# Design review: a nanobody against a DjlA N-terminal domain-containing protein

An aspartate on a helix, with a lysine one turn before it and a leucine and valine one turn after, marks this site. The target is a co-chaperone DjlA N-terminal domain-containing protein from Alteromonadaceae, and the binder is a 120-residue nanobody (VHH). All structures and binding effects here are computed, not measured.

Target sequence: MRFTVFIQALDLGQCKDQIQRQALFDIALMFVMIDGIIEEQERTYMQGWLSNLEWSNETDKLDYYFAVEKKVMDAIAMKEVEDYLAHRAALLTDPWMKEQAMQLAEDISHADGNLDDSEKAALDFLLVKLIDKR

Starting binder: QVQLQESGGGLVQPGGSLRLSCAASGFTIREDLMNWVRQAPEKGLEWVSAITGYLGRTYYKDSVKGRFTVSRDNAKNTLYLQMNSLKPEDAAQYYCAKGYYGGGGRVAYRGQGTQVTVSS

Here is the predicted structure of the unmutated complex.
């Protein structure tokens, strides 16, 4: 569980936007799960991180967690990882939140060594989607 | 040790063309997201173009799309930017950059840059 160091190092600044906090969490969970089945220790940690996020949405956090975990698993199985990432990247409008997402995805992806081609493609895709092309 | 060296800049008239090169060493450009970024005087870094690792997908800033073409030669470990129909607003110091590109103009690795000047 080397990725936990990078989540602990996050600085969300003063961004309180619920949608962006959810998008950041959703992106992180994809990169935790992209290289295999999530282990119980990893699931417990991610649930804990979500539980400690400031949350103004009325959605139950645990219900949210399992819904997103299922979406991640489905996207991986159906080879729709880029669609999943594009949707979440579009929700990140704060430049600081984009920077945190870029850094977090990069760090999680490299936590356990070299990525395979599909993981690198997903990381590259996300990084480019977060760039302001205007 | 990662090193990037840009070249090919110069002075051109509006509507002219230049081809920039970026020689890379210490890593394999095919394996990483590679970017072109630029900086005009007293301005922050501005992203221009990217080519992804392995798949080689290309992306462009809206204002250069259709005029600029990013490419690479994996055998020479070299990245290129073909710039056509140059405009005064394209004048800047151009850098190639490896990997992570932070919002607000920060990059993990870049070279010393090459100057592009567009004047009548």
């Amino acid at each position: 569980m080397r990725f936990t160091v990078f989540i602990q190092a996050l600085d969300l600044g003063q961004c309180k936007d619920q949608i962006q906090r959810q998008a950041l969490f959703d992106i992180a969970l994809m990169f935790v799960m992209i290289d295999g089945i999530i282990e119980e220790q990893e699931r417990t940690y991610m649930q804990g991180w979500l539980s400690n996020l400031e949350w103004s949405n009325e959605t139950d956090k645990l219900d949210y967690y399992f819904a997103v975990e299922k979406k991640v698993m489905d996207a991986i199985a159906m080879k729709e990882v880029e669609d999943y990432l594009a949707h979440r990247a579009a929700l990140l409008t704060d430049p600081w939140m984009k920077e945190q997402a870029m850094q977090l995805a990069e760090d999680i992806s490299h936590a356990d060594g070299n990525l395979d081609d599909s993981e690198k493609a997903a990381l590259d895709f996300l990084l480019v989607k977060l760039i302001d092309k205007r | 040790q990662v090193q990037l060296q840009e070249s090919g800049g110069g002075l051109v008239q509006p509507g002219g063309s230049l081809r920039l090169s970026c020689a890379a060493s210490g890593f394999t450009i095919r394996e990483d997201l590679m970017n072109w970024v630029r900086q005009a005087p007293e301005k922050g870094l501005e992203w221009v173009s990217a080519i992804t690792g392995y798949l080689g997908r290309t992306y462009y800033k809206d204002s250069v799309k259709g005029r600029f073409t990013v490419s690479r030669d994996n055998a020479k470990n070299t990245l290129y930017l073909q710039m056509n129909s140059l405009k005064p607003e394209d004048a800047a110091q151009y850098y190639c950059a490896k990997g992570y590109y932070g919002g607000g103009g920060r990059v993990a690795y870049r070279g010393q840059g090459t100057q592009v000047t567009v004047s009548s």

Numbering is sequential along each chain and follows no antibody scheme. Each trial edits the binder and is compared with the reference, the best design so far, initially the starting binder.

1. The edit p.Leu33Arg replaces a CDR1 leucine resting against target Leu127 and Val128. The predicted effect on affinity is detrimental. No reliable pose emerges, plausibly because a charged group is costly to bury against these nonpolar side chains.

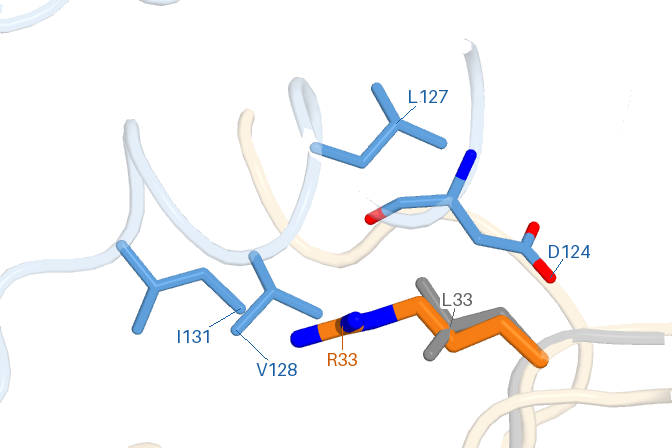
The edit p.Leu33Arg is overlaid on the reference pose near target Asp124, Leu127, Val128 and Ile131, with the old side chain gray, the new one orange and target residues blue. Here and below, any dashes link polar atoms that lie close in one sampled model; the discussion ignores those that don't recur across predictions.

2. In CDR2, p.Arg57Leu removes an arginine that forms a salt bridge with target Glu82. The result is a looser predicted binder than the reference. Its placement is uncertain, but leucine cannot pair with a carboxylate, so the lost bridge is the likely cause.

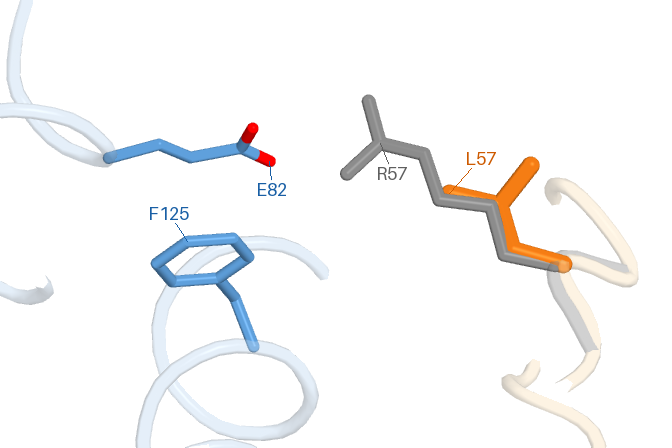
The edit p.Arg57Leu is overlaid on the reference pose near target Glu82 and Phe125.

3. The edit p.Glu31Trp changes a CDR1 residue whose backbone hydrogen-bonds to target Lys120. It leaves the modelled hold on the target far looser. There is no dependable pose, and the old contact does not explain the loss, since tryptophan has the same backbone groups.

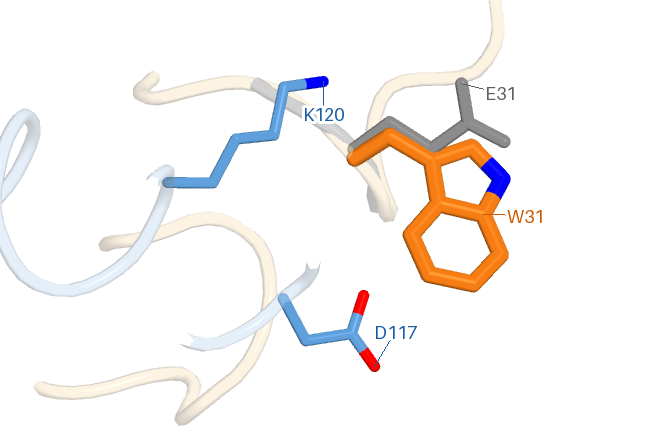
The edit p.Glu31Trp is overlaid on the reference pose near target Asp117 and Lys120.

4. In CDR2, p.Thr52Ile alters a threonine lying against target Asp124. The expected effect on affinity is strongly detrimental. The complex is not placed with confidence; a larger side chain without a hydroxyl probably makes a poor neighbor for the carboxylate.

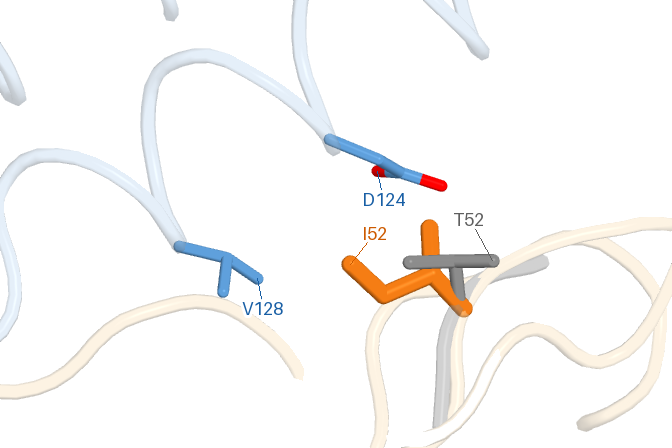
The edit p.Thr52Ile is overlaid on the reference pose near target Asp124 and Val128.

5. The edit p.Tyr100Val shortens a CDR3 residue that leans on target Met102. This variant is predicted to bind more loosely than the reference. Its contacts cannot be assigned reliably, though valine may simply be too short to reach the target helix.

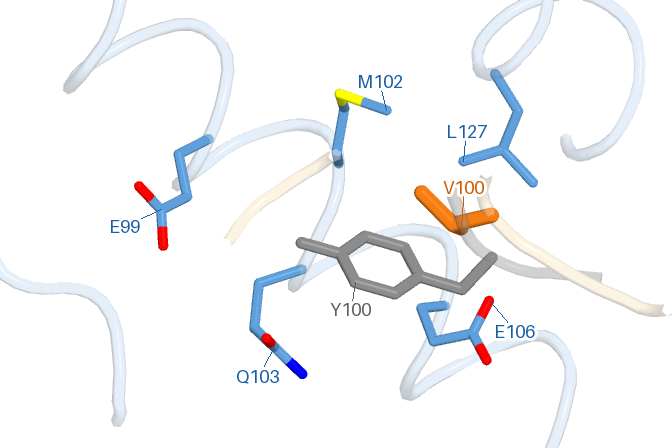
The edit p.Tyr100Val is shown with target Glu99, Met102, Gln103, Glu106 and Leu127.

6. The edit p.Thr52Ser keeps the hydroxyl but removes a methyl group from the residue touching target Asp124. It leaves the computed hold looser. No trustworthy pose results. Taken with the isoleucine trial, this suggests that both the shape and the polarity of threonine matter.

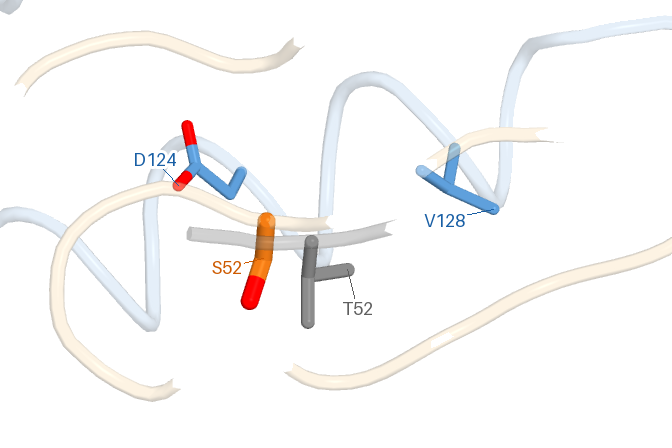
The edit p.Thr52Ser is shown with target Asp124 and Val128.

7. In CDR1, p.Asp32Ala removes the carboxylate that forms a salt bridge with target Lys120. The predicted effect on affinity is detrimental. The binding mode is unresolved, and the likely cost is that alanine offers the lysine no countercharge.

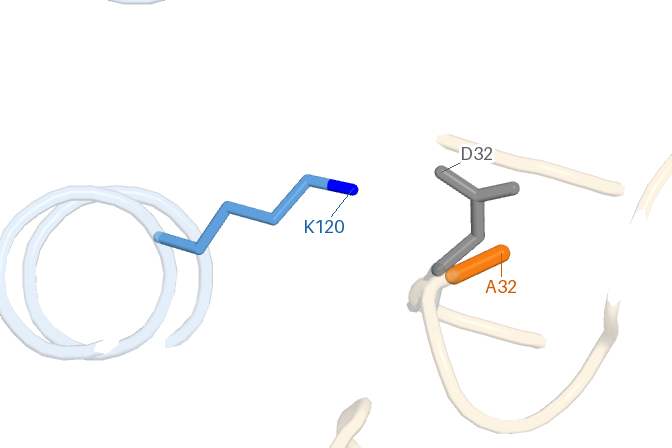
The edit p.Asp32Ala is overlaid on the reference pose near target Lys120.

8. The edit p.Leu33Tyr puts an aromatic ring where leucine meets target Leu127 and Val128. The resulting binder is modelled as far looser than the reference. It has no reliable pose, perhaps because the longer, rigid side chain cannot fit the space leucine fills.

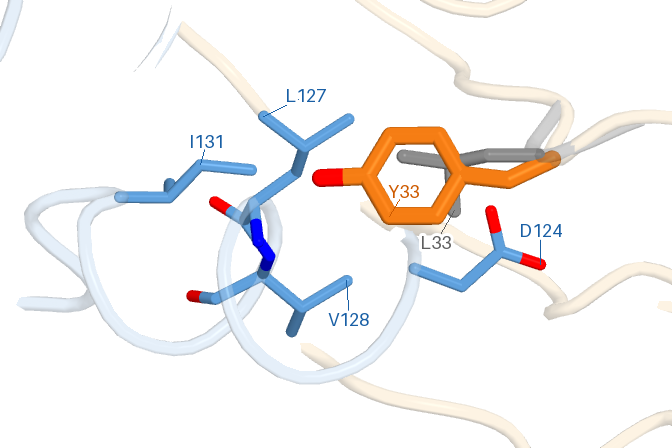
The edit p.Leu33Tyr is overlaid on the reference pose near target Asp124, Leu127, Val128 and Ile131.

9. In CDR2, p.Leu55Asp replaces a leucine that only grazes target Ala121. It leaves the predicted hold far tighter, and the variant becomes the reference. Binder Asp55 makes no lasting target contact, while binder Leu33 gains packing against target Asp124, and binder Asp62 against target Lys133. These contacts do not readily explain so large a gain. Aspartate may suit an exposed loop position better than leucine, or favor a useful CDR2 conformation.

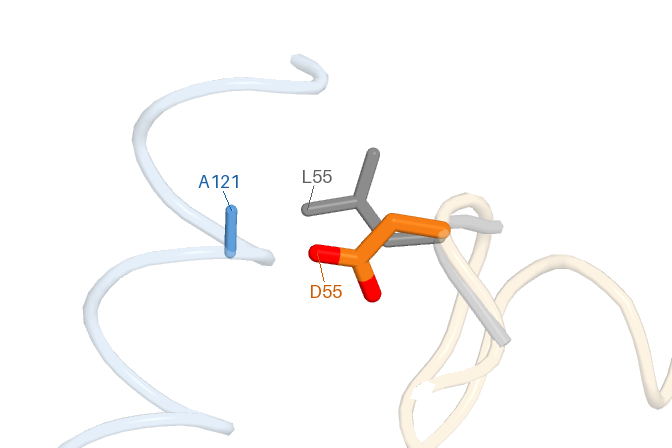
The edit p.Leu55Asp is shown with target Ala121.

10. The edit p.Thr52Trp installs an indole where threonine touches target Asp124. The computed effect on affinity is strongly detrimental. No convincing pose is found. The ring probably crowds the spot where the backbone of neighboring binder Gly53 hydrogen-bonds to the same aspartate.

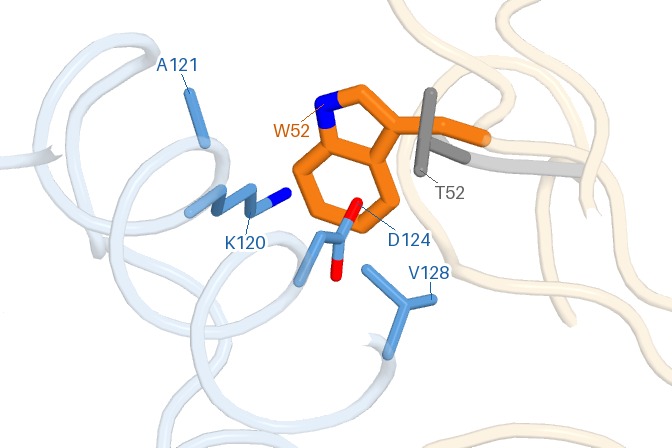
The edit p.Thr52Trp is overlaid on the reference pose near target Lys120, Ala121, Asp124 and Val128.

11. In CDR2, p.Tyr59Ile replaces a ring lying against target Val128 and Lys133. The result is a looser predicted binder than the reference. Isoleucine keeps both partners and adds target Ile131, but the pose shifts. Binder Tyr54 now touches target Ala121, and binder Tyr54 and Asp55 gain backbone hydrogen bonds to target Asp124. Meanwhile, binder Leu33 loses target Asp124 and Val128, and binder Asp62 loses its packing against target Arg134. The lost packing apparently outweighs the additions.

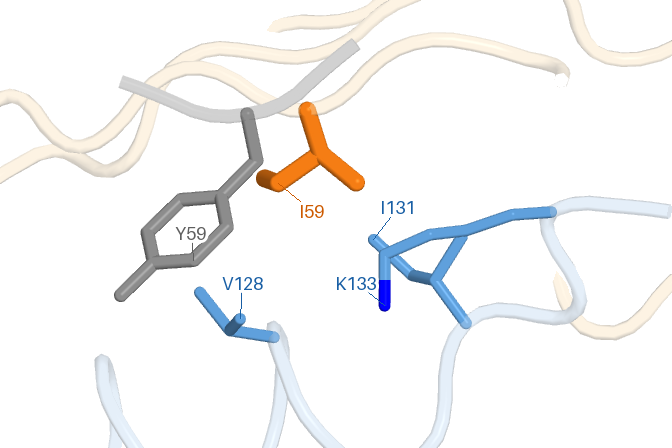
The edit p.Tyr59Ile is shown with target Val128, Ile131 and Lys133.

12. The edit p.Leu33Arg recurs on the reference carrying Asp55, where the leucine touches target Asp124, Leu127 and Val128. It leaves the modelled hold far looser. The pose is again undetermined; any attraction to the nearby aspartate seems unable to repay the loss of nonpolar packing.

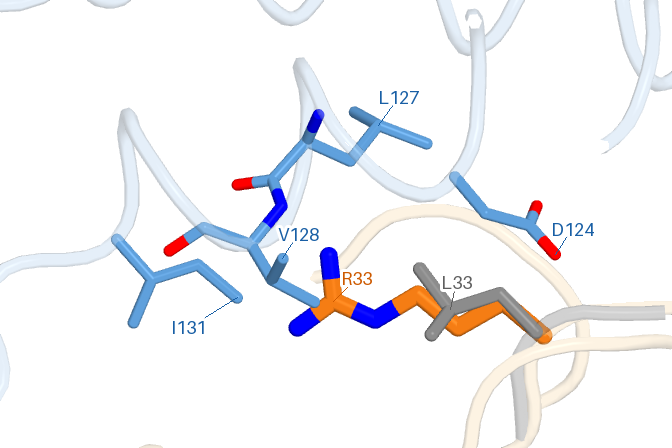
The edit p.Leu33Arg is overlaid on the reference pose near target Asp124, Leu127, Val128 and Ile131.

13. The edit p.Leu33Asn puts an amide in place of the same leucine, against target Asp124, Leu127 and Val128. The expected effect on affinity is strongly detrimental. No dependable complex emerges. Asparagine is roughly leucine-shaped but polar, which suggests that this position needs hydrophobicity as well as fit.

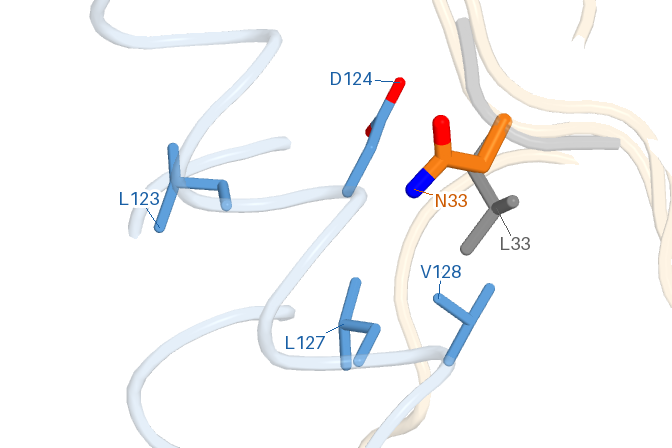
The edit p.Leu33Asn is overlaid on the reference pose near target Leu123, Asp124, Leu127 and Val128.

14. In CDR2, p.Tyr54Asn removes a ring resting on target Asp117 and Lys120. This variant is computed to bind more loosely than the reference. Asparagine only brushes target Asp117 and Ala121. Binder Asp32 picks up a salt bridge with target Lys120 in this comparison, but binder Leu33 loses target Leu127, and binder Thr52 and Gly53 lose their contacts with target Asp124. The ring probably helps seat the whole loop on the helix.

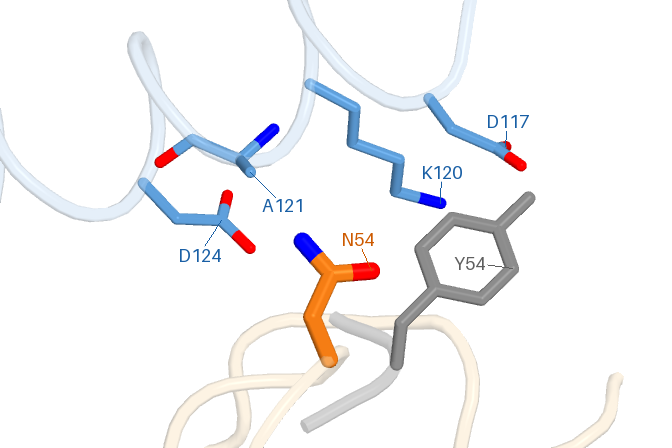
The edit p.Tyr54Asn is shown with target Asp117, Lys120, Ala121 and Asp124.

15. In CDR3, p.Tyr100Arg replaces the tyrosine touching target Met102. It leaves the predicted hold far tighter, and the edit joins p.Leu55Asp in the reference. The arginine forms salt bridges with target Glu99 and Glu106, hydrogen-bonds to target Gln103, and lies against target Met102, Gln103, Glu106 and Leu127. Binder Tyr101 gains contact with target Ile131, and binder Gly103 a backbone hydrogen bond to target Glu99, while the packing gained in trial 9 disappears. Arginine likely suits this acidic helix face because its long stem preserves packing while its positive tip engages the glutamates.

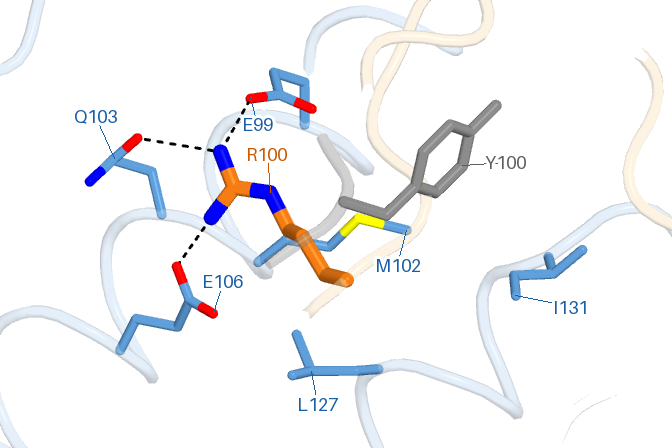
The edit p.Tyr100Arg is shown with target Glu99, Met102, Gln103, Glu106, Leu127 and Ile131.

16. The edit p.Tyr59Lys places a flexible, charged chain where tyrosine meets target Val128 and Lys133. The modelled effect on affinity is strongly detrimental. The binder cannot be placed reliably; losing the ring and bringing a positive charge near the target lysine may both contribute.

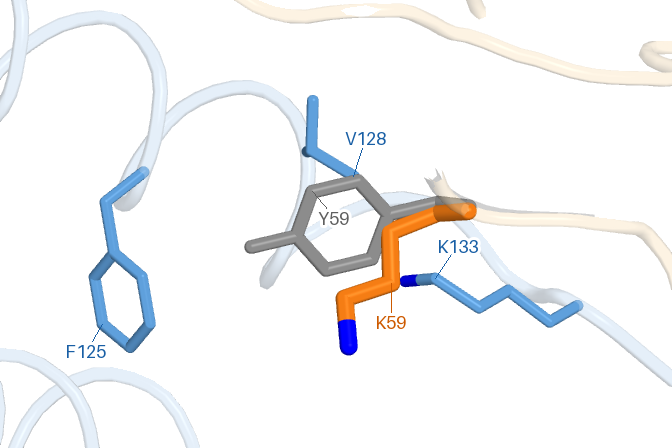
The edit p.Tyr59Lys is overlaid on the reference pose near target Phe125, Val128 and Lys133.

17. The edit p.Leu33Tyr recurs on the reference carrying Asp55 and Arg100, where the leucine touches target Leu127 and Val128. The result is a far looser predicted binder. The pose is unresolved, consistent with a space that remains too confined for tyrosine despite the added CDR3 contacts.

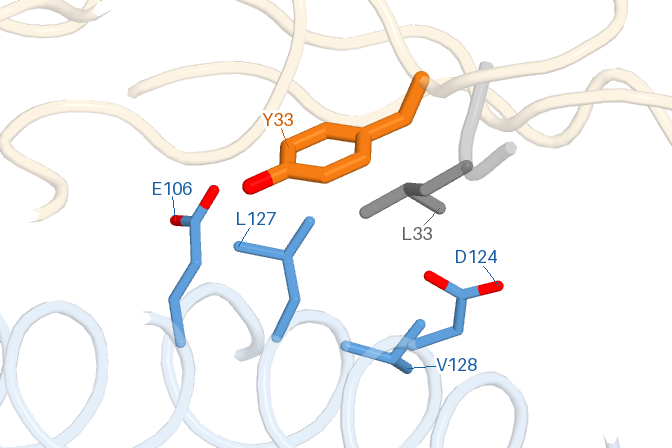
The edit p.Leu33Tyr is shown with target Glu106, Asp124, Leu127 and Val128.

18. The edit p.Glu31Tyr changes a CDR1 glutamate that now only skims target Lys120. It leaves the expected hold about as it was, and the reference stands. Tyrosine makes the same marginal contact, and binder Asp62 regains packing against target Lys133. The position seems peripheral in this reference, although the earlier loss with tryptophan cautions against assuming that anything fits.

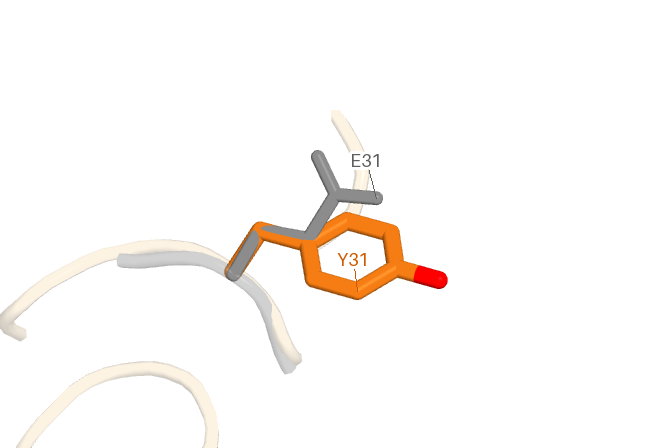
The edit p.Glu31Tyr is shown with no target residue close enough to be drawn.

The best design overall carries p.Leu55Asp and p.Tyr100Arg. It is predicted to bind far better than the starting binder, and its interface is modelled with confidence.

Final binder: QVQLQESGGGLVQPGGSLRLSCAASGFTIREDLMNWVRQAPEKGLEWVSAITGYDGRTYYKDSVKGRFTVSRDNAKNTLYLQMNSLKPEDAAQYYCAKGRYGGGGRVAYRGQGTQVTVSS

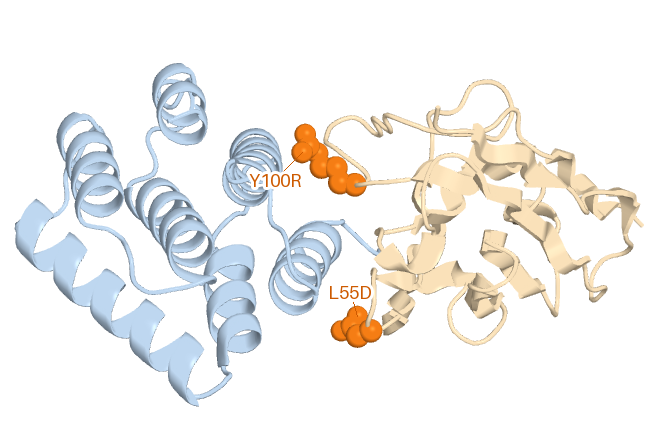
The whole final complex is shown with the target pale blue, the binder pale orange and the side chains changed by p.Leu55Asp and p.Tyr100Arg as orange spheres.

The predictions favor a binder with a closely fitted center and complementary charges around it. At the center, binder position 33 needs a moderately sized hydrophobic side chain, leucine, against target Leu127 and Val128. Binder Thr52 and the Gly53 backbone meet target Asp124, flanked by the rings of binder Tyr54 and Tyr59. Around them, binder Asp32 pairs with target Lys120, binder Arg57 with target Glu82, and binder Arg100 with target Glu99 and Glu106. Binder position 55 favors aspartate over leucine, even though it lies near the like charge of target Glu82. Binder framework residues Trp47, Lys61 and Asp62 cover target Ile131, Lys133 and Arg134, but no trial tests their importance.

On the binder, the predictions argue against charged, polar or aromatic replacements at 33, larger or smaller side chains at 52, loss of the rings at 54 and 59, and tryptophan at 31. They also disfavor removing the charges at 32 and 57, or placing a short nonpolar residue at 100, where this target is best served by a long, positively charged side chain.